The starting design is a 92-residue helical minibinder, modelled with its first and third helices lying against a transglycosylase SLT domain-containing protein from Streptomyces. The structures and effects described here come from computational prediction, not measurement, and real binding may differ.

The target: MSSAQYSCLSNVVYRESSWDPFATNSSSGAYGLFQALPGSKMESAGSDWRTNPLTQMRWGISYMNSRYGSPCDAWYFWQKNGWY

The starting binder: DEEEEDEDKELFEIFVKLMGNDVIERLEEIIKKAEKDDDEEDRKKKKKAEKLIESFKELQKEVRSGDYGNFEKMKKKALKMIRDFFKVLKKR

Predicted starting complex, target first:
Amino acid sequence: MSSAQYSCLSNVVYRESSWDPFATNSSSGAYGLFQALPGSKMESAGSDWRTNPLTQMRWGISYMNSRYGSPCDAWYFWQKNGWY
Amino acid sequence: DEEEEDEDKELFEIFVKLMGNDVIERLEEIIKKAEKDDDEEDRKKKKKAEKLIESFKELQKEVRSGDYGNFEKMKKKALKMIRDFFKVLKKR
Repeated sequence: MSSAQYSCLSNVVYRESSWDPFATNSSSGAYGLFQALPGSKMESAGSDWRTNPLTQMRWGISYMNSRYGSPCDAWYFWQKNGWY
Repeated sequence: DEEEEDEDKELFEIFVKLMGNDVIERLEEIIKKAEKDDDEEDRKKKKKAEKLIESFKELQKEVRSGDYGNFEKMKKKALKMIRDFFKVLKKR
């Protein structure tokens, strides 16, 4: 991935969780660096998703690529909508 | 297993680089705000923030050089540093 894509990835993570791999939205139950809803979606990237930020990173990068095409496309969507 | 570990090391480098840059920048902002207010709570927060910046910079340096030592210990260290960072944010 290019450094521009990493910068976009960082922006999404900062806005979603402030880089807290244990971030939990008490209203929705969204969890982790990327605020996966439910957090158990991240299990596809590893069984240790609750405690391993690298598993969360793997999942989130894959999610942004498959859903939006790239981390920057995901960040662009976030900037327009306040969510992604 | 070897393939999984190599992928994790690459992700860890990315994680530490990106997270560390954002956290350090945010800690520097906390320090500037604390100096402005001259509040006892903010002075304590400033000291914790300064210590955390040093720790995150050291972690980034170790990752840049590739001198991990024990990768599992390094991951645990990073997680503890992140938890400590959020303790600084929570104390308002």

On binder helix 1, L11, F12, I14, F15, L18 and M19 cover a largely hydrophobic target surface that includes Y6, W19, L33, P53, L54 and M57. At one end, binder D8 forms a salt bridge with target R58. Helix 3 runs alongside, with binder L79, I82, R83 and F86 against the target loop from S18 to F22. Each variant is compared with the baseline, the best design so far, and every mutation is in the binder.

Is I14M/I82V a gain-of-affinity pair? No, predicted affinity is essentially unchanged. Binder M14 touches target Y6 as the isoleucine did, and the shorter V82 still reaches target P21. A few neighboring contacts shift, but both mutations keep a hydrophobic side chain against the same partner, which may be why little happens. The starting design remains the baseline.

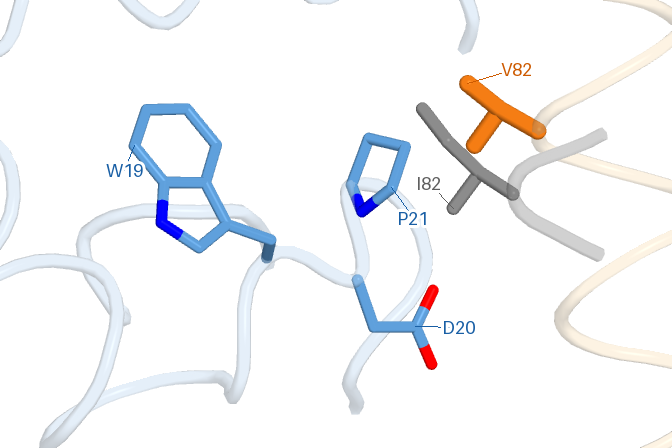
I82V near target W19, D20 and P21, with the old side chain in gray, the new one in orange and target residues in blue. The close-ups each come from a single predicted structure, whose polar contacts are dashed; the description keeps to bonds found in a majority of the models.

If F86V were the only difference from the baseline, would binding remain the same? No, it is predicted to increase. The phenylalanine on helix 3 lay across target S18, W19 and D20, while valine touches only D20. Elsewhere, binder L11 picks up target L54 and M57, and binder L79 picks up target P21. Removing a bulky ring from this partly polar loop may let both helices settle more closely. F86V joins the baseline.

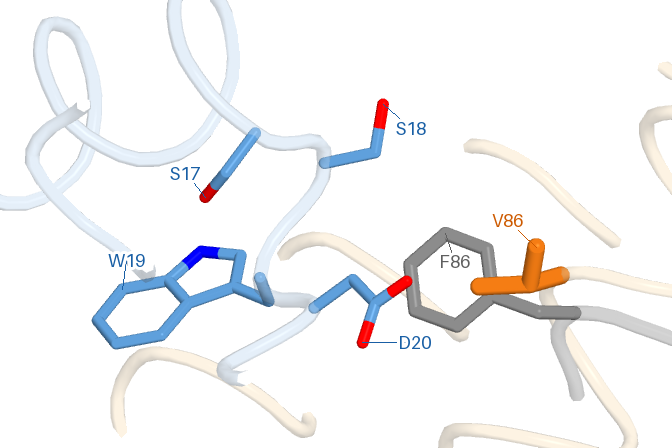
F86V beside target S17, S18, W19 and D20.

Say we engineer L18M into the binder. Gain, loss, or no real change? A predicted loss. Methionine keeps target Y6 and W19 and trades S10 for L9, while helix 3 gives up contacts with target D20, P21 and L54. Leucine's compact, branched shape probably suits this spot better than a long, flexible chain. L18 stays.

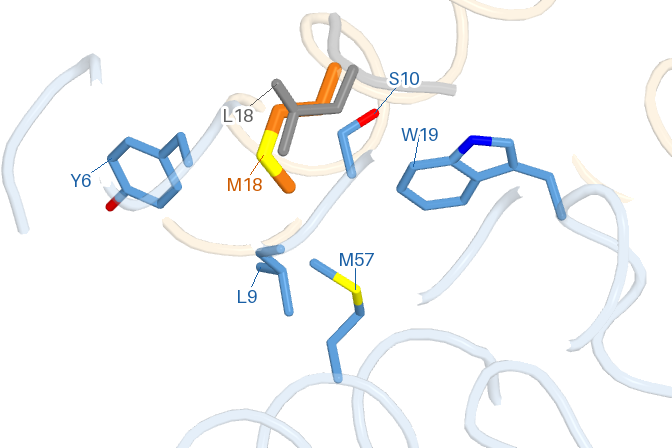
L18M among target Y6, L9, S10, W19 and M57.

Does I14L/F71L raise affinity? Yes, predicted affinity improves. Binder L14 keeps target Y6 and also reaches M57, whereas L71 on helix 3 loses the contact phenylalanine made with target L54. Binder K75 gains a hydrogen bond to target N52. Moving the branch point at position 14 may improve the hydrophobic fit, but the two mutations cannot be credited separately. Both are carried forward.

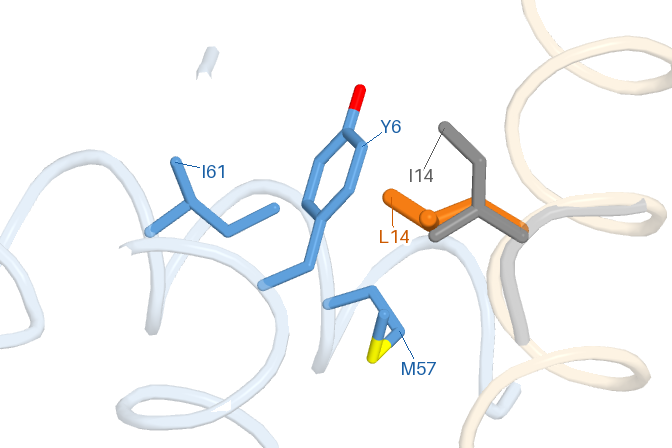
I14L beside target Y6, M57 and I61.

With L11V/F15M as the only difference, would binding hold steady? No, it is expected to decrease. Binder V11 retains all of leucine's partners, target L54, M57 and R58. M15 touches target P53, L54 and M57 but no longer reaches W19 or L33. Losing the ring that spans this hydrophobic patch is a plausible cause, though the smaller valine may contribute. The baseline stands.

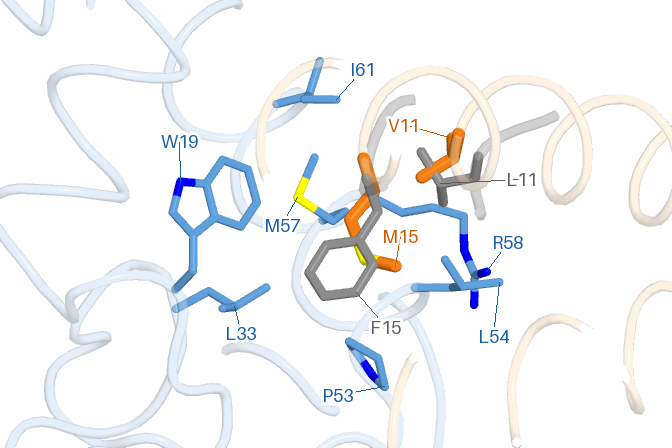
F15M and L11V with target W19, L33, P53, L54, M57, R58 and I61.

Suppose we build in L11Y/F12T. Does binding gain, lose or stay put? The prediction is a large loss. Binder Y11 keeps target M57 and R58 but leaves L54. T12 still touches L54, with far less nonpolar surface to offer than phenylalanine. The hydrogen bond from binder K75 to target N52 also goes. Together, the mutations probably leave L54 poorly covered, and neither is kept.

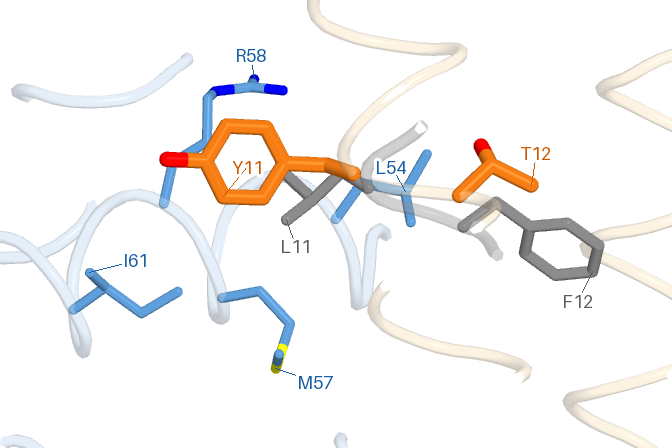
L11Y and F12T near target L54, M57, R58 and I61.

Is M19F/L89I an affinity-enhancing pair? No, it sharply reduces predicted affinity. Binder F19 rests on target W19 as methionine did, and position 89 only grazes target Y14 and S18 either way. Binder F15 loses target L33 and K75 loses its hydrogen bond, although binder E7 gains a salt bridge to target R58. A rigid ring may fit against the tryptophan less easily, but the contacts do not explain so large a drop. The pair is discarded.

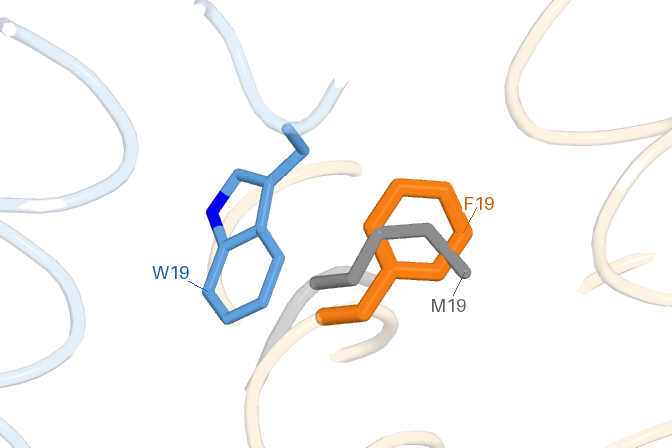
M19F against target W19.

If only F12E/L18M separated a variant from the baseline, would binding be the same? No, it is predicted to fall steeply. Binder E12 makes no lasting target contact, where phenylalanine covered L54. M18 adds target S10 and M57 to leucine's Y6, L9 and W19, but touching more residues need not mean fitting better. L18M was already unfavorable alone, and swapping a hydrophobic contact for a charge probably adds to the cost. The baseline keeps F12 and L18.

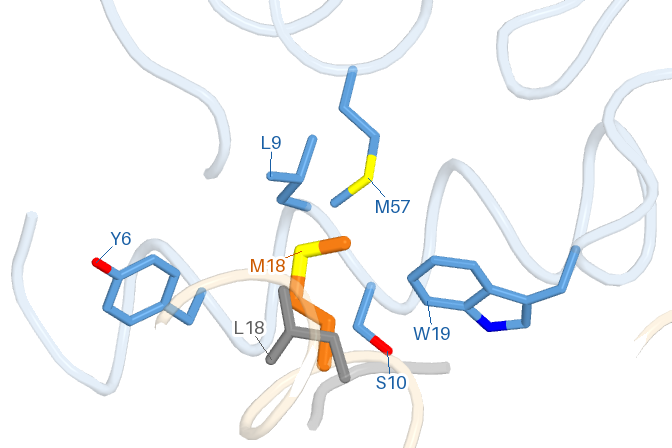
L18M surrounded by target Y6, L9, S10, W19 and M57.

Say we introduce I82V/F85L. Gain, loss, or no real change? A large loss is expected. On helix 3, V82 keeps target P21 but loses D20, and L85 gives up phenylalanine's light touch on target Y14 and S18. Helix 1 loses contacts with target L54 and M57 too. I82V was tolerated earlier alongside I14M, so suspicion falls on F85L or on shrinking both neighbors at once. Neither mutation is retained.

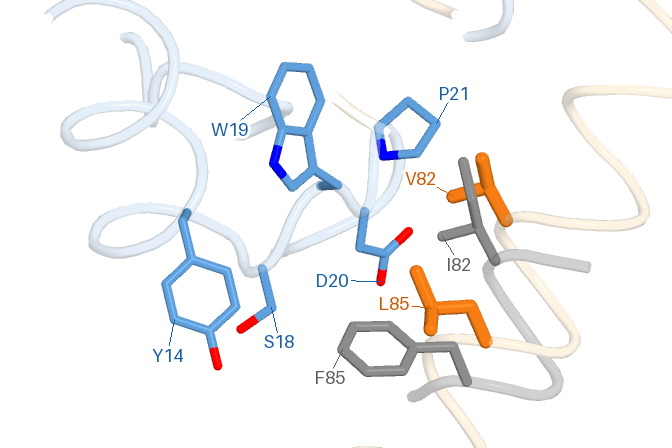
I82V and F85L near target Y14, S18, W19, D20 and P21.

Does D22N/K75A bring a gain of affinity? No, predicted affinity drops. In the baseline, binder D22 hydrogen bonds to target S10 and W19, and asparagine keeps only the bond to W19. At position 75, alanine is too short to replace either lysine's bond to target N52 or its contact with L54. Both changes thin the interface, so either could be responsible. D22 and K75 stay.

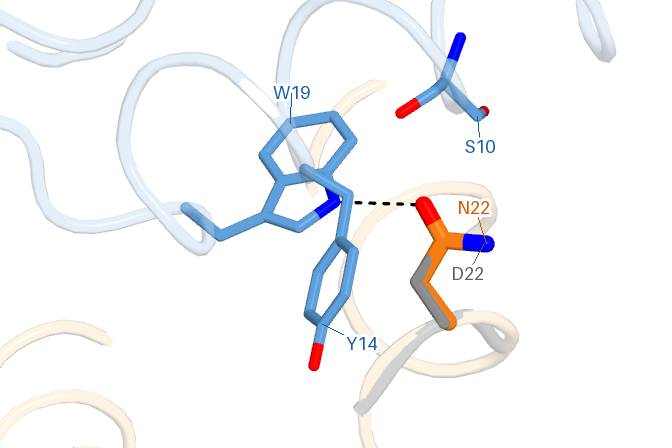
D22N with target S10, Y14 and W19.

If L89Q were the sole change, would binding remain the same? Yes, the model expects about the same. Glutamine, like leucine, only brushes target Y14 and S18, so this helix 3 position seems peripheral enough to accept a polar side chain. The bond from binder K75 to target N52 disappears without evident cost. The baseline is unchanged.

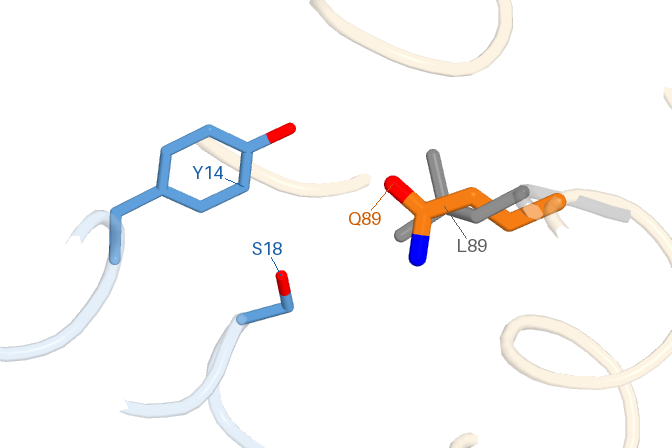
L89Q near target Y14 and S18.

What if we engineer in R26K/V86Q: gain, loss, or neither? A predicted gain. Binder K26 lies against target Y14 as arginine did. Q86 keeps valine's contact with target D20 and adds a hydrogen bond to the backbone of S18, while binder D22 loses its bond to target S10. A slender side chain with an amide tip plausibly suits the loop's exposed backbone, though R26K may share the credit. Both enter the baseline.

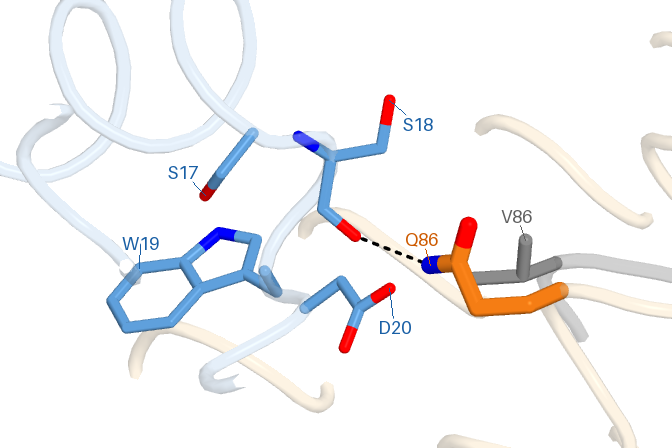
V86Q beside target S17, S18, W19 and D20.

Is L11I/K75I a gain-of-affinity combination? No, predicted affinity stays about level. Binder I11 preserves the contacts with target L54, M57 and R58. I75 cannot hydrogen bond to target N52, but it keeps L54 and adds P53. Nonpolar contact may substitute for the bond here, something alanine could not offer. The baseline keeps L11 and K75.

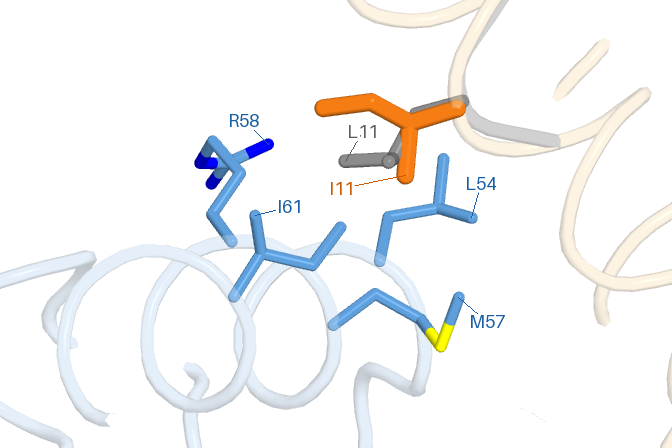
L11I near target L54, M57, R58 and I61.

With K46I/E58K as the only difference, would binding stay the same? Yes, it is predicted to remain much as it is. Both positions are on binder helix 2 and make no stable contact with the target before or after, which probably explains why even a charge reversal has so little effect. Neither is adopted.

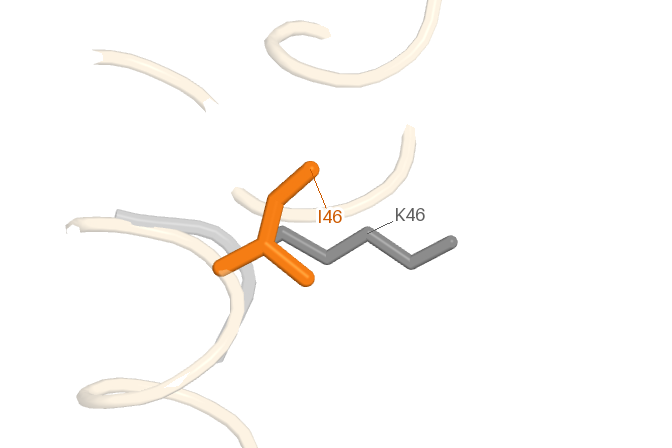
K46I, with no target residue close enough to be drawn.

Say we put D8M/F15Y into the binder. Gain, loss, or no real change? The model predicts a gain. M8 gives up aspartate's salt bridge with target R58 and settles against L54, while binder E4 and E7 now pair with R58. Y15 keeps target W19, L33, P53 and M57 and adds L54, which binder L71 also reaches. The benefit may come from enclosing L54 more fully while R58 still has acidic partners, though this variant cannot apportion it between the mutations. Both are carried forward.

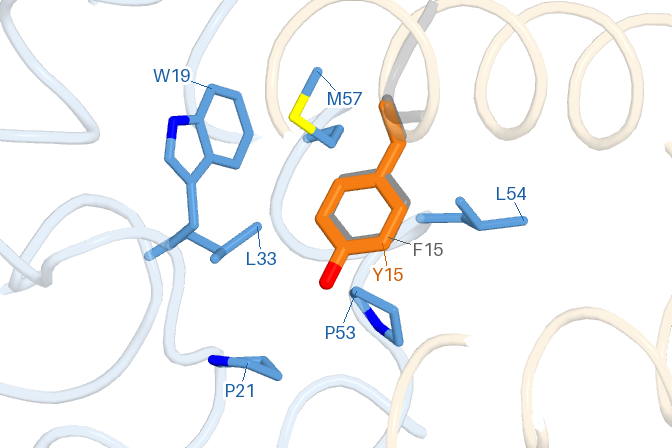
F15Y among target W19, P21, L33, P53, L54 and M57.

Is M8E a gain-of-affinity substitution? No, it reduces predicted affinity. Glutamate still touches target L54 but does not restore a salt bridge from position 8 to R58. Binder E4 loses its own bridge to R58, L71 leaves L54, and K75 loses its bond to target N52. This single mutation suggests that a nonpolar side chain suits the spot beside L54 better than an acid. M8 stays.

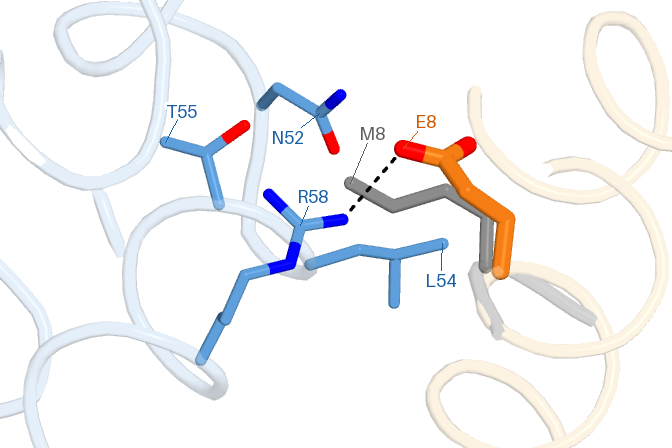
M8E near target N52, L54, T55 and R58.

The best design overall therefore carries D8M/I14L/F15Y/R26K/F71L/F86Q. It is predicted to bind far better than the start, and its interface is modelled with confidence.

Its sequence: DEEEEDEMKELFELYVKLMGNDVIEKLEEIIKKAEKDDDEEDRKKKKKAEKLIESFKELQKEVRSGDYGNLEKMKKKALKMIRDFQKVLKKR

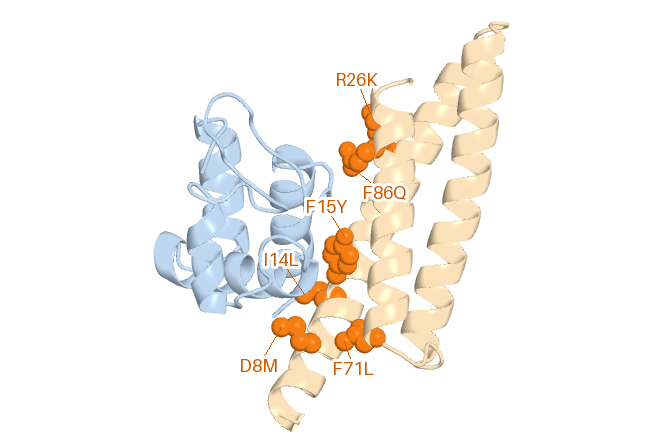
The final complex, with the target in pale blue, the binder in pale orange and side chains that differ from the start as orange spheres.

For this target, the predictions favor a hydrophobic face on binder helix 1. Methionine at 8, leucine or isoleucine at 11 and phenylalanine at 12 surround target L54. An aromatic ring at 15, tyrosine in the best design, spans target W19, L33, P53 and M57. Leucines at 14 and 18 cover target Y6, and methionine at 19 rests on target W19. On helix 3, the favored designs keep L79, I82 and F85 along target Y14 and the W19 to F22 loop, with a long side chain at 75 reaching target L54.

Polar groups are favored around the rim: binder E4 and E7 by target R58, binder D22 at target W19, and glutamine at 86 by the backbone of target S18. The predictions argue against glutamate at 8, methionine at 18 and phenylalanine at 86. On the weaker evidence of paired mutations, they also discourage polar residues at 12, losing the ring at 15, aromatics at 11 or 19, and shrinking 82 and 85 together.